Substitutions in a minibinder against a DUF86 domain-containing protein

The target was a DUF86 domain-containing protein.

Target sequence: MAAAPGAGVTRVVTPRQFDPDVVQSRLRHMRKLLDDLESFGPVDFEALETDSKLRYAVERILTQLVEVAVGINAHIGATLIGSVQPGYTDSFNLPVEAGALTKEAAERVRPSAGARNVLVHEYLTVDYAKVAIAASRAPEDYGRYIQEIADFLLRREGG

Starting binder sequence: EEEEEEESESEREERFEIIFSIILILFMYAQRLLRKGDFTPEELRILIRLKRIIEALIEEFGDDDDDDVKYLTASLEVVRRLLNKLRKQQ

A model of the two together, with the target as the first chain:
């Protein structure tokens, strides 16, 4: 057939099966990131202001937590829903739709509508406070995400 | 009849930013006291009173199902934990 009307249907990647081992590996990575974050002890906004090494480490860990979670969301979306959400925020709808994540857990880790209400920065100290509060929230919020996805993997194992 | 009962989306976003700014200020002050370890019972009582004021502002802001309310509530929980640590240090 010379026409390519089915390019998006038959020539696109054949649906791959959900791979719980990949998800589990990514959950272990997230747990390690949380362990590293907690190893710094309480993250103080003044410490972030004066210690650029700590600041870069904390910021990188927080960024990686989001990126790994989005990767898990994308896998669930592609294999269990048949959908892809290009935005980080909207990708958290996919595991909720799949029954892998509660709406409450998704809302705690999702970049919220409130993020667009970011303060206009006249002082750098407020930026460090935002990072510190995010670091303080991450163990509980991402810990819950990890737990719920892990529970979902167990339910899919048949029980 | 009065338009003062309903809030525009721009006004709502401004109120959100104000509440979040107050939470950040309380958070910074609580962390400062916790870091120093030398604070009075009066200083702690002021922070607890401020937390109660913020709770009331969040309740007035919107319902528990609102994404912005959830964000503010989660952020204030961080402060609550700091205040509990301060209480244990007295």
């Amino acid at each position: 057939m010379a026409a390519a009307p089915g390019a998006g249907v038959t020539r696109v990647v054949t649906p791959r099966q959900f791979d719980p081992d990949v998800v589990q590996s990514r959950l272990r990575h997230m747990r390690k990131l949380l362990d590293d974050l907690e190893s710094f002890g309480p993250v103080d906004f003044e410490a972030l202001e004066t210690d650029s090494k700590l600041r870069y480490a904390v910021e990188r860990i927080l960024t990686q937590l989001v990126e790994v979670a989005v990767g898990i969301n994308a896998h669930i979306g592609a294999t269990l829903i048949g959908s892809v959400q290009p935005g980080y925020t909207d990708s958290f709808n996919l595991p909720v739709e799949a029954g892998a994540l509660t709406k409450e857990a998704a809302e705690r880790v999702r970049p919220s509508a409130g993020a667009r209400n970011v303060l206009v920065h006249e002082y750098l100290t407020v930026d460090y406070a935002k990072v510190a509060i995010a670091a303080s929230r991450a163990p509980e919020d991402y810990g819950r995400y990890i737990q719920e996805i892990a529970d979902f993997l167990l339910r899919r194992e048949g029980g | 009849e009065e338009e003062e009962e309903e809030e525009s989306e721009s006004e709502r976003e401004e109120r959100f930013e104000i509440i979040f700014s107050i939470i950040l200020i309380l958070f910074m002050y609580a962390q400062r006291l916790l870091r120093k370890g030398d604070f009075t019972p009066e200083e702690l009582r002021i922070l607890i009173r401020l937390k109660r004021i913020i709770e009331a502002l969040i309740e007035e802001f919107g319902d528990d199902d609102d994404d912005d309310v959830k964000y503010l509530t989660a952020s204030l929980e961080v402060v609550r934990r700091l205040l509990n640590k301060l209480r244990k240090q007295q």

All structures and binding changes described here were predicted by a computational model, and none was observed experimentally.

Round 1 introduced S21N+K88A into the binder, and predicted affinity increased. S21, on helix 1, had made no lasting contact with the target, while the longer asparagine just reached target V126. Position 88, on helix 3, had no stable partner as either lysine or alanine. Elsewhere, binder R32 came to rest against target F45. These modest changes did not clearly explain the gain, and neither substitution could be credited alone. S21N+K88A became the parent sequence, the best design so far and the basis for further substitutions.

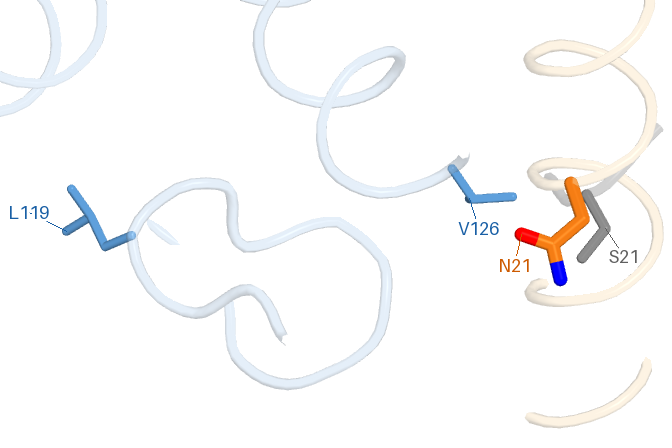
S21N near target L119 and V126, with the old side chain in gray, the new one in orange and target residues in blue. Dashes in these pictures mark polar contacts in a single prediction; a bond that most other predictions lack is treated as absent in the text.

Round 2 tested S10E, which left predicted affinity essentially unchanged. Neither serine nor glutamate at this helix 1 position engaged the target consistently. A salt bridge appeared between binder E13 and target R116, but it brought no evident benefit, and the parent sequence was kept.

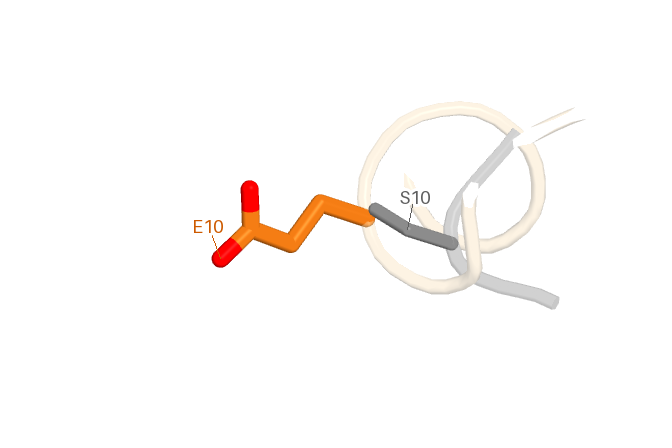
S10E, with no target residue near enough to be drawn.

In round 3, F16W+R35E was predicted to bind much more weakly. Both positions lay on helix 1, where F16 had leaned against target R116 and R35 had formed salt bridges with target D44 and E46. The variant could not be placed reliably on the target, so its contacts were unknown. A glutamate facing those acidic residues would probably turn attraction into repulsion, although the larger tryptophan may also have fitted poorly. Both substitutions were dropped.

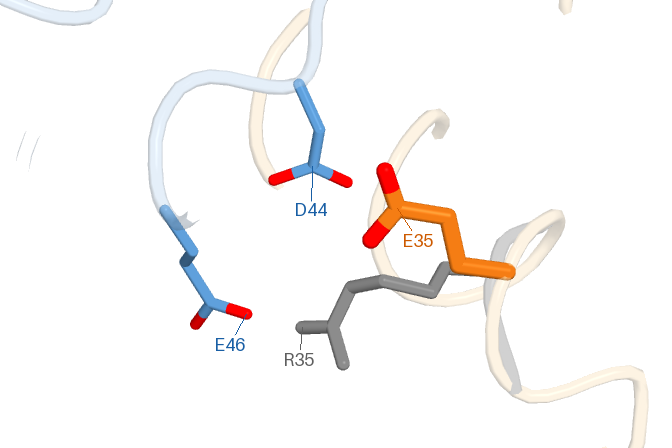
R35E beside target D44 and E46, with the variant superimposed on the parent's pose.

Round 4 made Y71R, and predicted affinity decreased sharply. The tyrosine, on helix 3, had lain against target R116, whereas the arginine variant had no dependable binding pose. Replacing an aromatic ring with a positive charge next to a target arginine plausibly introduced repulsion. The parent sequence retained Y71.

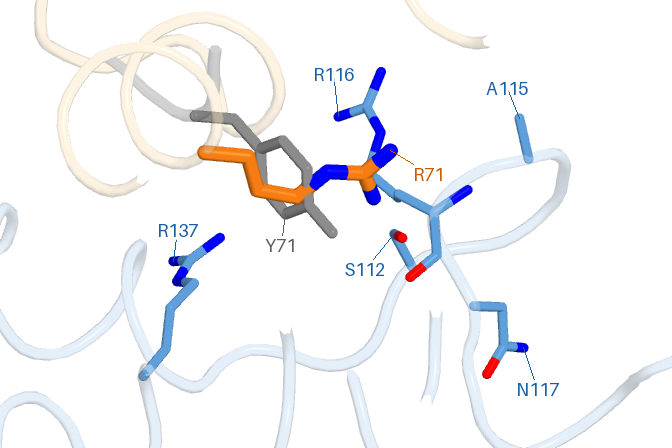
Y71R overlaid on the parent's pose, among target S112, A115, R116, N117 and R137.

The round 5 variant, R32Y+R35H, was expected to be a weaker binder. On helix 1 of the parent sequence, R32 had rested on target F45 and paired with target E46, while R35 had bridged to target D44 and E46. The variant's position on the target was uncertain. Tyrosine is neutral and histidine mostly so at neutral pH, so the pair probably deprived this acidic patch of its countercharges. The cost of each could not be separated, and neither was kept.

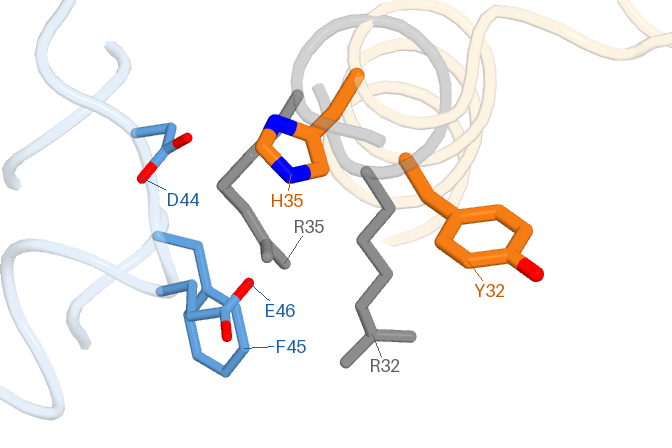
R32Y and R35H with target D44, F45 and E46.

In round 6, F27W was predicted to impair binding severely. F27, on helix 1, had made hydrophobic contact with target A132 and I133, and no trustworthy complex emerged with tryptophan in its place. Because both side chains are aromatic, the likelier problem was the size or shape of the indole ring at a closely fitted spot. The substitution was discarded.

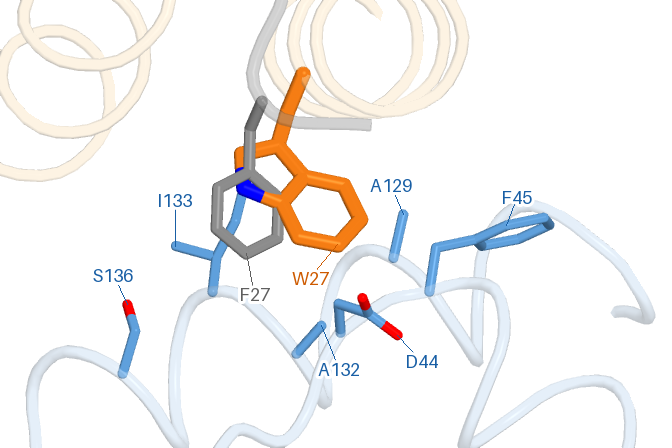
F27W with target D44, F45, A129, A132, I133 and S136.

Round 7 tried Y71K, which was expected to give a far weaker binder. The tyrosine ring that had lain against target R116 was removed, and the resulting pose was too uncertain to interpret. Lysine and arginine had now behaved alike, which suggested either that the ring was needed or that positive charge was unwelcome here. The parent sequence stayed as it was.

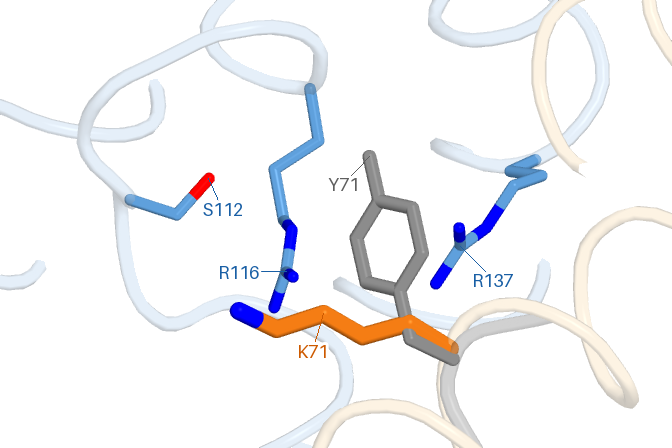
Y71K superimposed on the parent's pose, near target S112, R116 and R137.

Round 8 combined L24Y+D67L, with a large decrease in predicted affinity. L24, on helix 1, had nestled among target V126, A129, K130 and I133. D67, on helix 3, had sat against the similarly charged target E107. No reliable contacts could be assigned to the variant. Leucine at 67 would have removed that charge conflict, so crowding by tyrosine at 24 was a reasonable suspicion, but neither substitution was tested alone. Neither was carried forward.

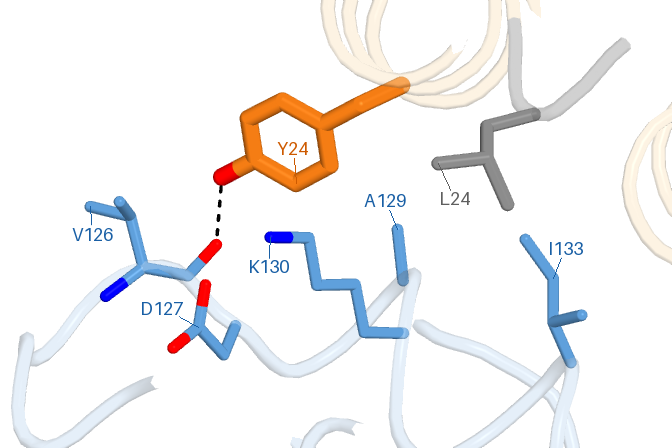
L24Y with target V126, D127, A129, K130 and I133.

With A74L in round 9, the design was predicted to bind more tightly. The alanine on helix 3 had only grazed target R108 and R137, whereas leucine packed against both and against target P111. The longer nonpolar side chain probably filled spare room between the proline and the aliphatic stems of the arginines. Elsewhere, binder E13 and K70 gained salt bridges with target R116 and E107, respectively, and binder M28 reached target V126. Binder D67 no longer sat close to target E107, although binder S75 lost its hydrogen bond to target R137. A74L joined the parent sequence.

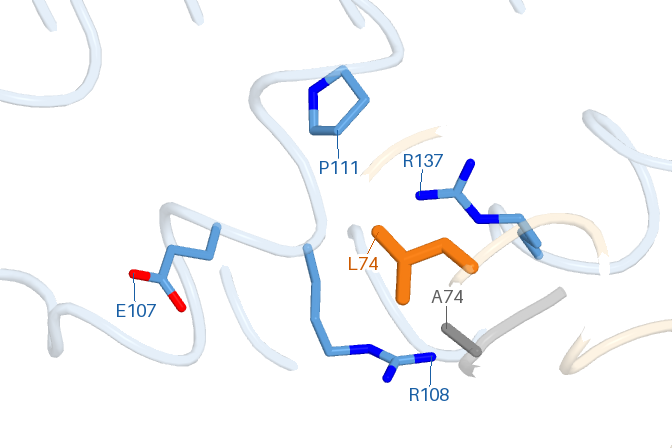
A74L with target E107, R108, P111 and R137.

Round 10 applied F27W to the updated parent sequence, and predicted affinity again decreased steeply. The phenylalanine had been seated against target A129, A132 and I133, and the tryptophan variant found no convincing placement. The same result in two backgrounds strengthened the inference that this site had little room for a larger ring. F27 stayed.

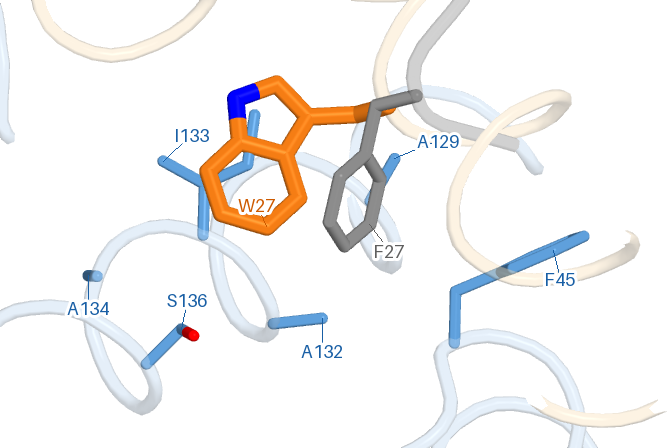
F27W overlaid on the parent's pose, with target F45, A129, A132, I133, A134 and S136.

In round 11, Q31M+L74M was predicted to impair binding. Q31, on helix 1, had hydrogen-bonded to the backbone of target V43 and F45. Methionine preserved its packing against target D44 and F45 but, lacking an amide, lost those bonds. At binder position 74, methionine still touched target R108 and R137 but no longer engaged target P111. Either loss could have accounted for the result, and the pair was rejected.

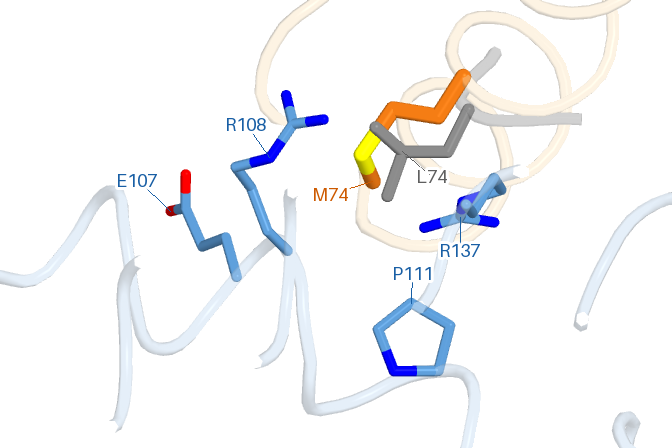
L74M with target E107, R108, P111 and R137.

Round 12 introduced Y71D, and the variant was expected to be a stronger binder. In the parent sequence, the tyrosine had contacted target P111 and R116 and hydrogen-bonded to the backbone of the latter. Aspartate kept the P111 contact and formed a salt bridge with target R137, to which binder S75 also regained its hydrogen bond. Other changes were mixed: binder K70 was no longer near the like-charged target R110, but binder E77 lost a salt bridge with target R108, and binder D67 again approached target E107.

The aromatic ring at 71 was therefore dispensable. Taken with Y71R and Y71K, the result suggested that charge mattered most near target R116 and R137, with a negative side chain preferred, neutral tyrosine tolerated and positive ones repelled. Y71D was added to the parent sequence.

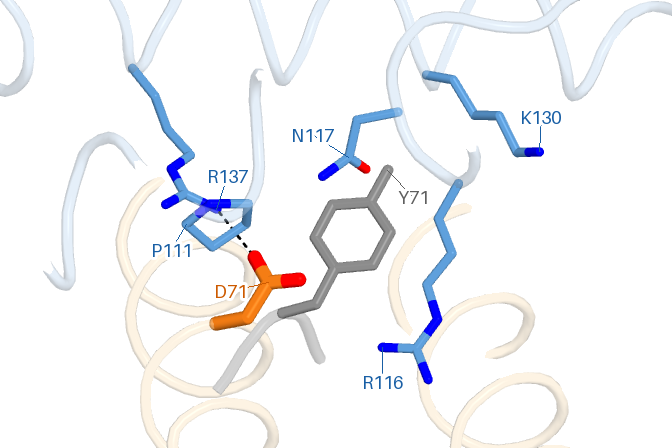
Y71D with target P111, R116, N117, K130 and R137.

The round 13 variant, K36H, was predicted to bind far more weakly. K36, on helix 1, had shown no persistent contact with the target, yet the histidine variant lacked a well-defined binding pose. The contacts did not explain this result. The lysine was retained.

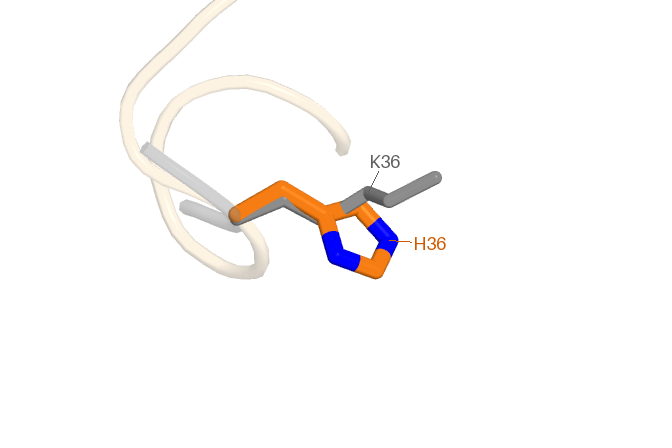
K36H superimposed on the parent's pose, with no target residue close enough to be drawn.

Round 14 paired L24A+K70I, which was predicted to improve binding. Alanine at 24 only brushed target V126, A129, K130 and I133, where leucine had been well packed. On helix 3, isoleucine at 70 settled against target E107, which the lysine had scarcely reached. Target K130 gained a salt bridge from binder E17 and a hydrogen bond from binder N21, the asparagine introduced in round 1, while binder M28 lost contact with target V126. A smaller residue at 24 may have given K130 room to meet these polar partners, which would also fit the result for the variant containing L24Y. The gain could equally have come from I70, however, and both substitutions entered the parent sequence.

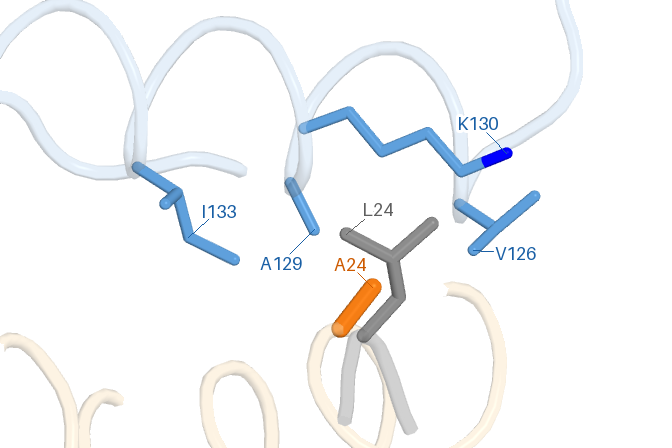
L24A with target V126, A129, K130 and I133.

In round 15, R32Q made no appreciable difference to predicted affinity. Glutamine stayed against target F45 and replaced the arginine's salt bridge to target E46 with a hydrogen bond. With binder R35 still present, a flexible polar side chain apparently sufficed at 32, so lost charge at this position alone was unlikely to explain round 5. The parent sequence kept R32.

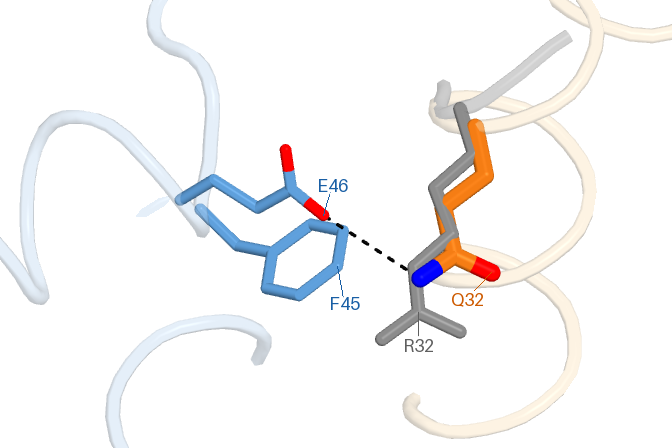
R32Q with target F45 and E46.

The best design was the one from round 14, carrying S21N+L24A+K70I+Y71D+A74L+K88A. It was predicted to bind far more tightly than the starting design, and its interface was modelled with confidence.

Final binder sequence: EEEEEEESESEREERFEIIFNIIAILFMYAQRLLRKGDFTPEELRILIRLKRIIEALIEEFGDDDDDDVIDLTLSLEVVRRLLNKLRAQQ

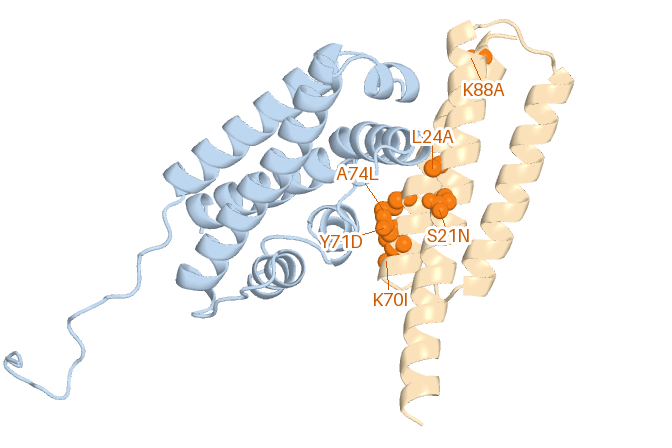
The whole final complex, with the target in pale blue, the binder in pale orange and side chains that differ from the start as orange spheres.

Overall, the predictions favored a closely fitted hydrophobic center flanked by complementary charges. Binder F27 and M28 on helix 1 and V78 on helix 3 covered the surface formed by target F45, A129, A132 and I133. The patch around target D44 and E46 suited an amide at binder position 31 for backbone hydrogen bonds, arginine or glutamine at 32, and arginine at 35. Earlier along helix 1, E13 and F16 met target R116, while E17, F20 and N21 gathered around target K130. On helix 3, the predictions preferred aspartate at 71 and leucine at 74 against target R137, supported by a hydrogen bond from binder S75. Binder D68 and R81 added salt bridges to target R116 and E140, respectively. A small residue at 24 and a nonpolar one at 70 were favored as a pair.

The clearest things to avoid in the binder, according to the predictions, were a positive charge at 71, tryptophan at 27 and, for no evident structural reason, histidine at 36. Removing the positive charge at 35, placing a bulky ring at 24 and giving up the amide at 31 also looked unfavorable, although each was tested only alongside another substitution.